Student: A tryptophan sits on a loop of the target, a DinB family protein from Mucilaginibacter, right beside a 65-residue minibinder.

The target sequence is: MKLLPIFLKELQQEAEITRKFLTLIPEDKFDWAPHPKSMKMLRLAKHIADLPAWPWMILEKDGLNFETSTWKEDDVNSVEEILAYHTRSIEKGSNSINNSTEEELEKIWSLQAGGHIISQDPKRDVMRMALNQTVHHRAQLGVYLRLLDIPIPGSYGPSADEM

The starting binder is: MKEGFIELVEEVAQEIGNPEIAFFLKMALQKISSSSDDDDEESEETLEILLKIIRKFYDQYQNQR

Predicted structure:
């Protein structure tokens, strides 16, 4: 069984659901979090919007080296910009999946700091983790929105707000 | 010491604009701190290198504000 078509279908189906949640984010709550140890709303939204691009980082690179990576990116400061970022991420990740091979999924993706290896995993496993994060953090966002009394859609069946 | 380092990483993660770096930084610390076998010396060396990289970023970030 080939994995890349399954990953592509999942990425696109999950992205369609995720977009419904992102549109609901109140911009005046970007700096809000339910707890001091939790991500602020904007940071959570940017993370969710970035996740569909992770197949590019995984399939087209050998890993991530903290010493040589770019840590700062352009600011995203509105729901419109979050949605545009999410769209670009989907296109980037989908293109990388379409241009990859099943053999690439067996290659090692390495996390390192200045040449010191921190972890090594098959790319198929890193891909699985990235896709799982979309579901995980979308649920987190749903709870954030519900705590702010904002109705939410369902993910895999109707939400209480749709019934 | 370990607690002080975790607090530094959490502070830096709040300032990191790149979601991929922020996530993998926290994962790296979990991986290093969960190492408990004959690689303790190598784990300590890797942690020191990661600390130097974090401090370099933090200094650069502070200078850009």

Tutor: That is the target's Trp71, which meets binder Ile16, Asn18, Ile21 and Phe57. Every structure and outcome here is computed, with no laboratory measurement behind it.

Student: Is the binder's first round, isoleucine 49 to alanine with glutamine 64 to serine, tolerated without loss of affinity?

Tutor: Yes, predicted affinity even improves, making this the running best. Position 49, on the third helix, leaves target Ala113 but keeps His116, while position 64 stops grazing target Lys72. Binder Ala13 gains a backbone hydrogen bond to target Arg43. Neither edit can be credited alone.

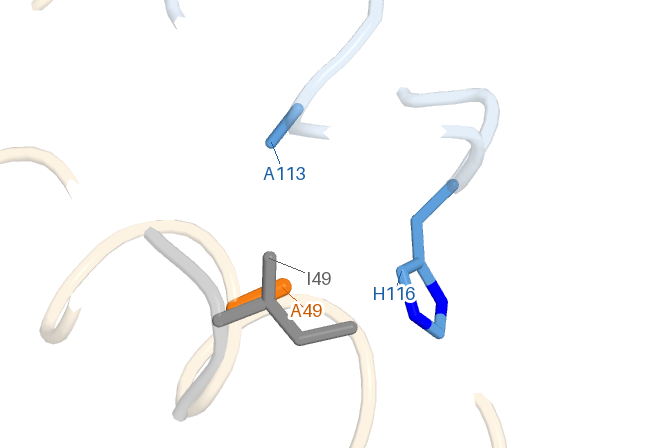
Isoleucine 49 to alanine by target Ala113 and His116, with the old side chain gray, the new orange and target residues blue. These views use one predicted model apiece and draw its polar contacts as dashes; the description keeps to bonds found in a majority of the models.

Student: What would you expect from phenylalanine 24 to aspartate with glutamate 45 to lysine?

Tutor: Expect far weaker binding, with no reliable placement of the binder. Phe24, on the second helix, fills a hydrophobic patch including target Trp54, Leu64, Trp109 and Leu111, where burying a charge is probably costly. Binder Glu45 only brushes target His116.

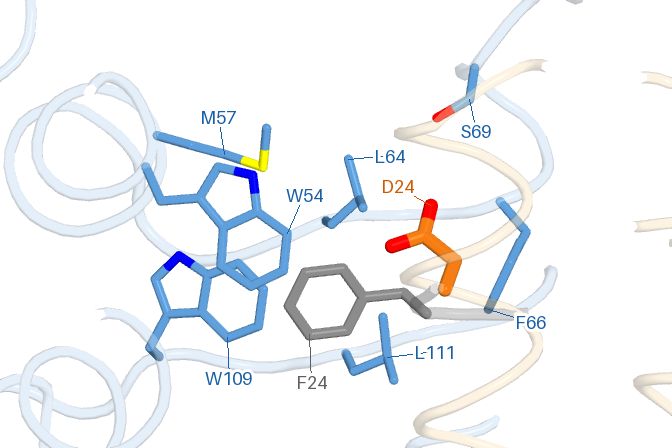
Phenylalanine 24 to aspartate among target Trp54, Leu64, Trp109 and Leu111.

Student: Is lysine 31 to glutamine with glutamate 42 to valine a help, a hindrance or neither?

Tutor: A large predicted hindrance. Lys31 lies against target Ile118 and Ser119, which the shorter glutamine hardly reaches. Position 42 makes no lasting contact either way, though valine might unsettle its helix.

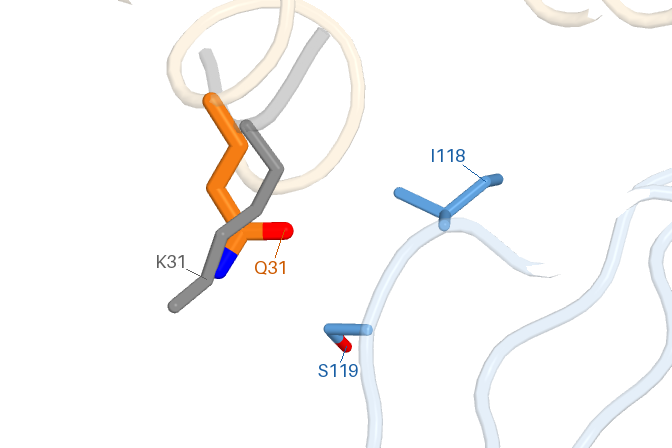
Lysine 31 to glutamine beside target Ile118 and Ser119.

Student: How does alanine 13 to isoleucine with leucine 50 to tyrosine fare against the running best?

Tutor: Far worse in the prediction. Leu50 rests on target Phe66 and Ala113, whereas tyrosine, perhaps too bulky, merely skims target Ile118. Position 13 loses its bond to target Arg43, and binder Asn18 its bonds to the target's Thr70 and Trp71 backbone.

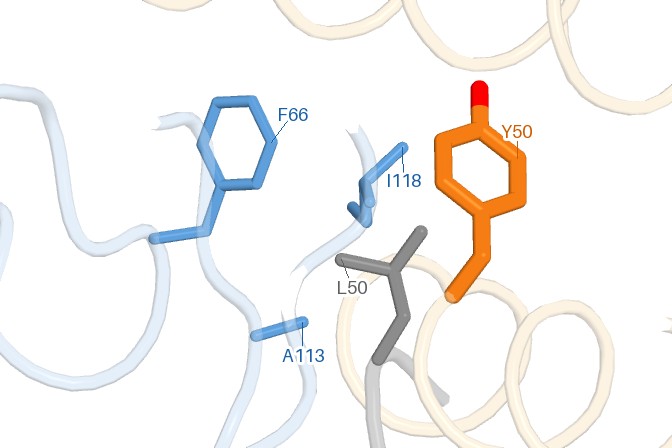
Leucine 50 to tyrosine near target Phe66, Ala113 and Ile118.

Student: Does alanine 13 to threonine with isoleucine 21 to methionine damage the interface?

Tutor: Yes, predicted binding suffers. Thr13 keeps the bond to target Arg43, and Met21 keeps target Leu64, Phe66, Ser69 and Trp71. However, binder Asn18 trades its bonds to target Thr70 and Trp71 for one to Lys72, suggesting a shifted fit.

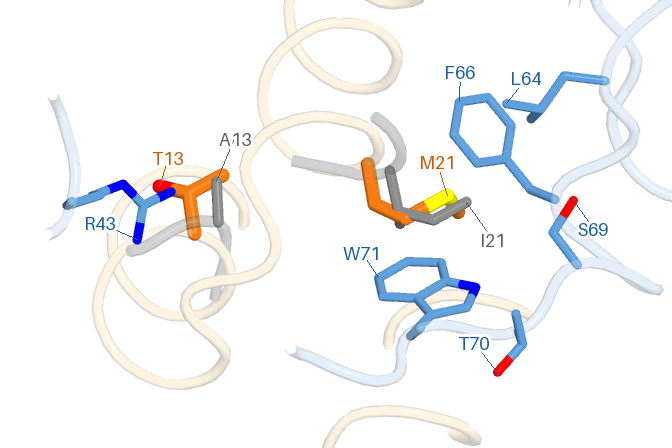
Isoleucine 21 to methionine and alanine 13 to threonine, with target Arg43, Phe66 and Trp71.

Student: Is alanine 28 to glutamate with alanine 49 to valine tolerated?

Tutor: No, predicted affinity falls sharply and the docking becomes uncertain. Ala28 tucks against target Phe66 and Ile118, an unpromising place for a longer, charged side chain. Position 49 has already held isoleucine, so glutamate is the likelier cause.

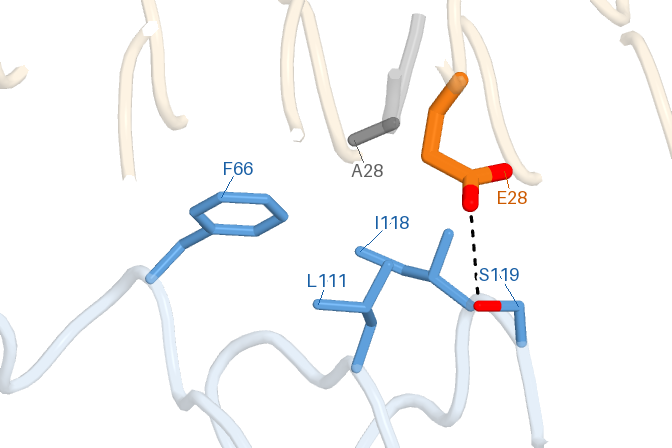
Alanine 28 to glutamate beside target Phe66 and Ile118.

Student: What should I expect from phenylalanine 24 to tyrosine with lysine 31 to phenylalanine?

Tutor: Expect much weaker binding, without a dependable complex. Tyrosine would push a hydroxyl into the oily patch around target Trp54 and Leu111, while a rigid ring replaces flexible lysine beside target Ile118. Either could be responsible.

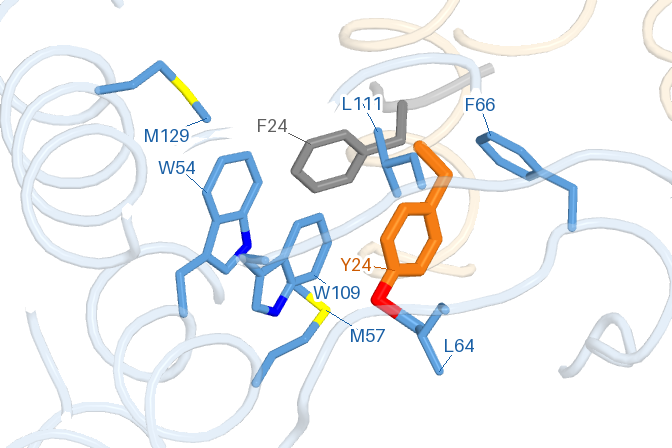
Phenylalanine 24 to tyrosine among target Trp54, Trp109, Leu111 and Met129.

Student: What is your verdict on asparagine 18 to lysine with leucine 25 to valine?

Tutor: A severe predicted hindrance, leaving no trustworthy arrangement. Asn18, in a binder loop, bonds to target Thr70 and Trp71, and lysine would bring positive charge near target Lys72. Valine may also fall short of target Phe66, which Leu25 touches.

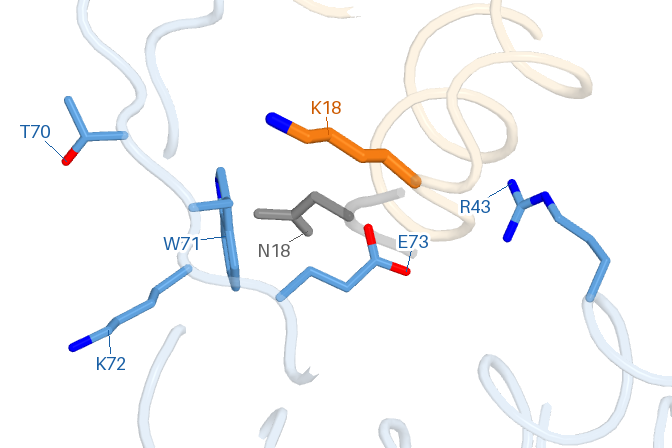
Asparagine 18 to lysine by target Thr70, Trp71, Lys72 and Glu73.

Student: How does phenylalanine 24 to valine with glutamate 42 to asparagine compare?

Tutor: It is predicted to fare far worse, again with no settled binding mode. Valine is hydrophobic but probably too small to span target Trp54 to Leu111. Position 42 lies off the interface, and all three replacements of Phe24 accompany large losses, suggesting that size and chemistry both matter.

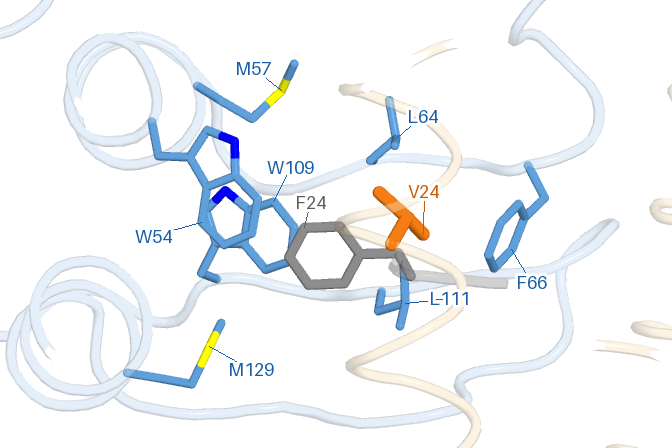
Phenylalanine 24 to valine amid target Trp54, Leu64, Trp109 and Leu111.

Student: Does glutamate 20 to phenylalanine with phenylalanine 57 to lysine harm the interface?

Tutor: No, predicted binding benefits greatly, and this becomes the running best. Glu20 sits close to the like-charged target Asp50. Phenylalanine removes that likely repulsion, keeps target Trp54 and Met57, and adds Leu64 and Trp109. Binder Lys57 retains target Trp71 and hydrogen bonds to the backbone of Glu67 and Ser69. Both edits may contribute.

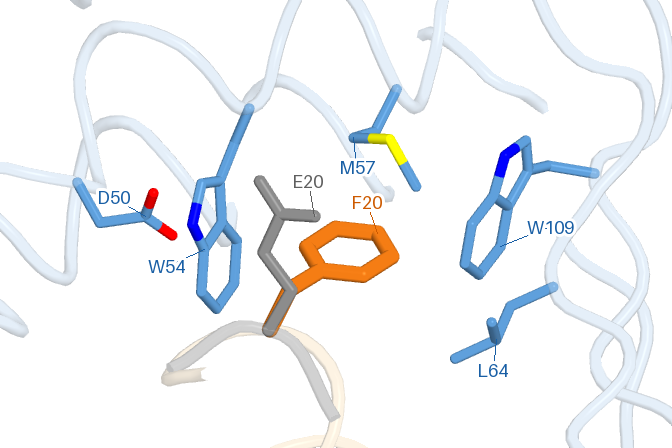
Glutamate 20 to phenylalanine with target Asp50, Trp54, Met57, Leu64 and Trp109.

Student: Does affinity survive isoleucine 16 to tyrosine with isoleucine 53 to glutamate?

Tutor: No, the predicted loss is large. Ile53 touches target Phe66, Glu67 and Ala113, whereas glutamate loses Ala113 and puts its negative charge near Glu67. Binder Tyr16 keeps target Trp71 but gives up a backbone bond to Arg43.

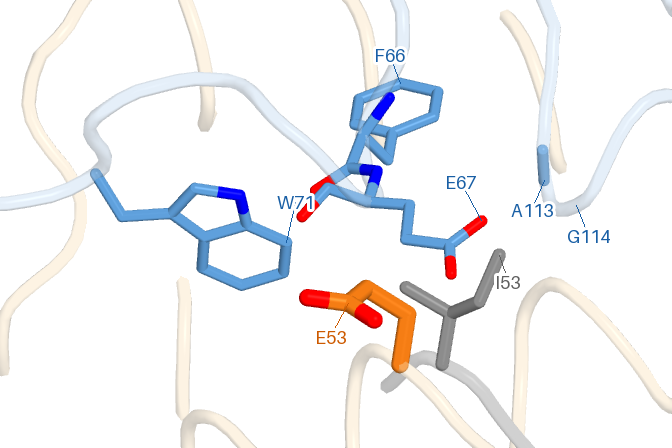
Isoleucine 53 to glutamate near target Phe66, Glu67 and Ala113.

Student: What would you expect from methionine 1 to serine with asparagine 18 to leucine?

Tutor: Expect stronger binding, so both edits join the running best. Asn18, by now bonded to target Lys72 and Glu73, gives way to a leucine lying across target Trp71, Lys72 and Glu73. Position 1 stays clear of the target, so nonpolar packing plausibly outweighs the lost bonds.

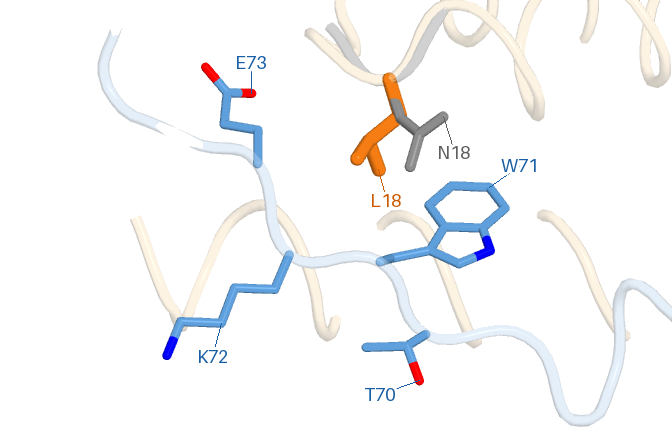
Asparagine 18 to leucine against target Trp71, Lys72 and Glu73.

Student: Does glutamine 14 to arginine with isoleucine 21 to methionine help or hinder?

Tutor: It hinders predicted binding. Arg14 keeps the backbone bond to target Arg43, though it brings a like charge nearby. Met21 adds target Leu64 and Ser69 to Phe66 and Trp71, yet binder Gly17 loses its bond to target Glu73.

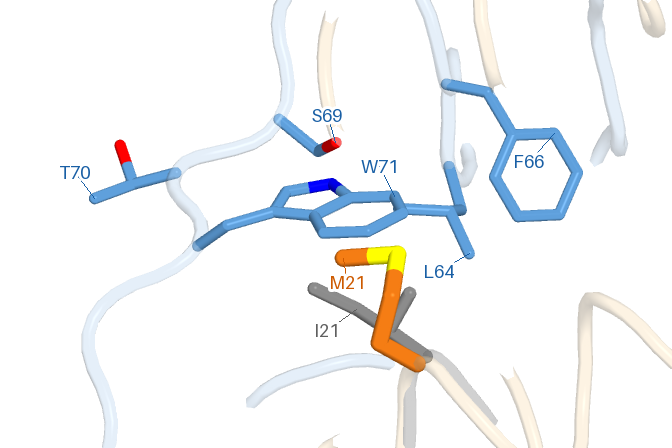
Isoleucine 21 to methionine among target Leu64, Phe66, Ser69 and Trp71.

Student: How does phenylalanine 20 to leucine with lysine 26 to glutamine fare?

Tutor: About equally in the prediction, so the running best stands. Leucine loses target Leu64 and Trp109 but still covers Trp54 and Met57, which apparently suffices. Position 26 has no persistent contact before or after.

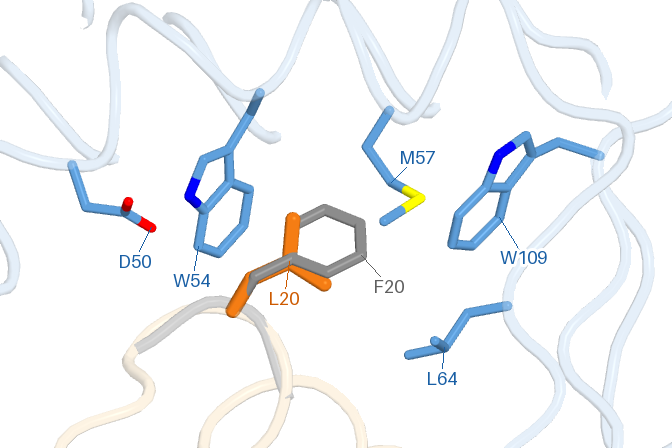
Phenylalanine 20 to leucine near target Trp54, Met57, Leu64 and Trp109.

Student: Does glutamine 14 to arginine with phenylalanine 20 to leucine damage the interface?

Tutor: Yes, predicted binding declines. Leu20 keeps target Trp54, Met57 and Leu64, but Arg14 loses the bond to target Arg43. Since leucine is tolerated in the previous round, suspicion falls on arginine, possibly through charge repulsion.

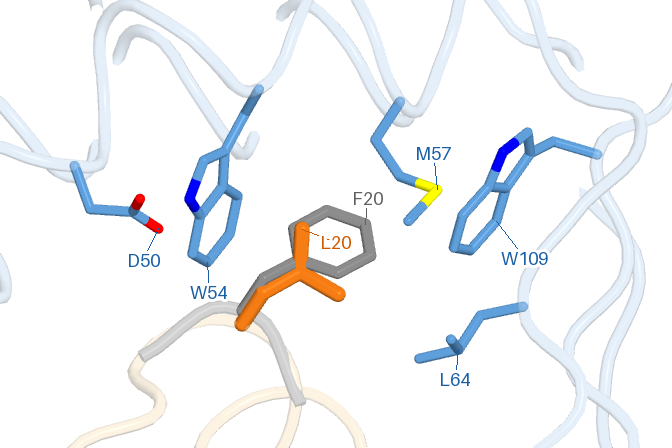
Phenylalanine 20 to leucine beside target Trp54, Met57 and Leu64.

Student: Is phenylalanine 20 to leucine with methionine 27 to valine tolerated?

Tutor: Yes, predicted affinity is about unchanged, though neither edit is kept. Leu20 again holds target Trp54 and Met57, and binder Val27 settles on target Leu111, which methionine only brushes. Small gains and losses may cancel.

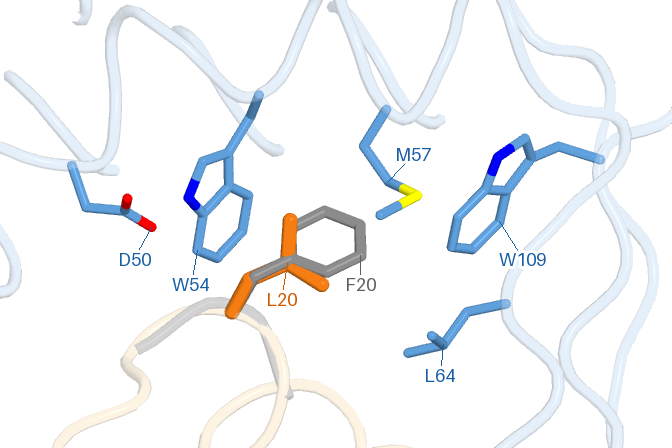
Phenylalanine 20 to leucine with target Trp54, Met57 and Trp109.

Student: What should I expect from phenylalanine 20 to alanine with glutamate 45 to alanine?

Tutor: Expect far weaker binding. Ala20 touches target Trp54 and Trp71 but leaves Met57, Leu64 and Trp109, and the binder's loop loses backbone bonds to target Arg43 and Glu73. Position 45 still just grazes target His116, so an underfilled patch seems the likelier cause.

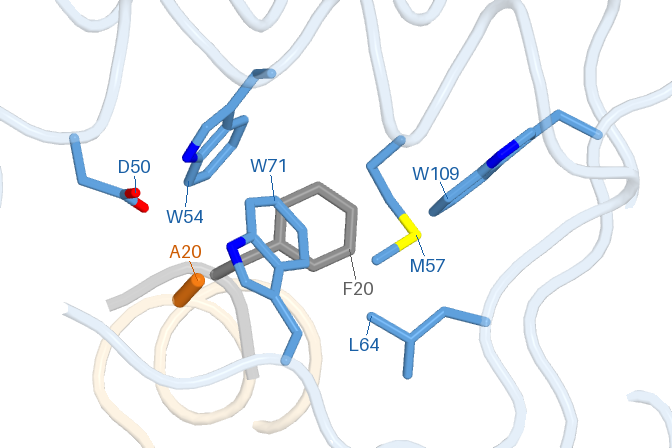
Phenylalanine 20 to alanine among target Trp54, Met57, Trp71 and Trp109.

Student: What is your verdict on isoleucine 21 to methionine with glutamate 45 to alanine?

Tutor: A predicted hindrance. Ala45 hardly changes its contact with target His116. Met21 again adds target Leu64 and Ser69, while binder Gly17 loses its bond to target Glu73. Every pairing with Met21 does worse, hinting that branched isoleucine seats the nearby loop better.

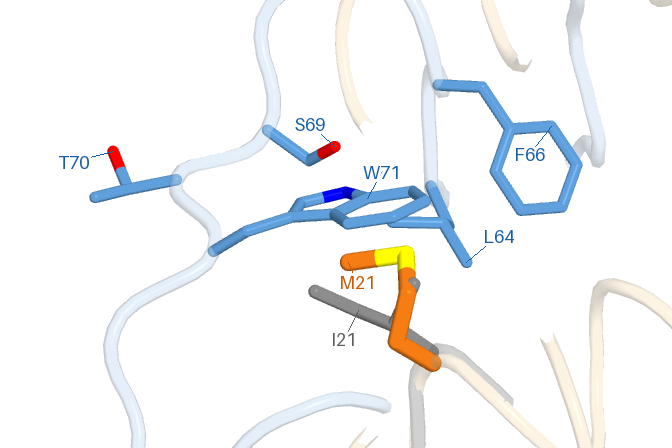
Isoleucine 21 to methionine by target Leu64, Phe66, Ser69 and Trp71.

Student: Which design is best overall?

Tutor: The one from round twelve, carrying Ser1, Leu18, Phe20, Ala49, Lys57 and Ser64. It is predicted to bind far better than the start, with a confidently modelled interface.

Its sequence is: SKEGFIELVEEVAQEIGLPFIAFFLKMALQKISSSSDDDDEESEETLEALLKIIRKKYDQYQNSR

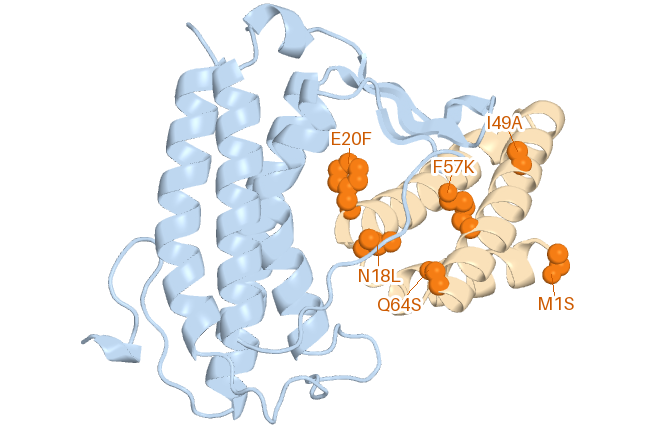
The final complex, with the target pale blue, the binder pale orange and side chains differing from the start as orange spheres.

Student: What does this target want from a binder?

Tutor: With every edit tested in a pair, single assignments remain inferences. The predictions favor a hydrophobic second helix, with Phe24 and either phenylalanine or leucine at 20 covering the patch around target Trp54. Around target Trp71 they favor binder Leu18, Ile21 and Lys57, the last bonding to the target's backbone. Target Phe66 seems to suit small Ala28 and aliphatic Leu50 and Ile53, while binder Lys31 reaches target Ile118 and Ser119.

They disfavor replacing binder Phe24, shrinking position 20 to alanine, or placing acids at 20, 28 or 53. Arginine at 14, lysine at 18, methionine at 21 and tyrosine at 50 also look best avoided.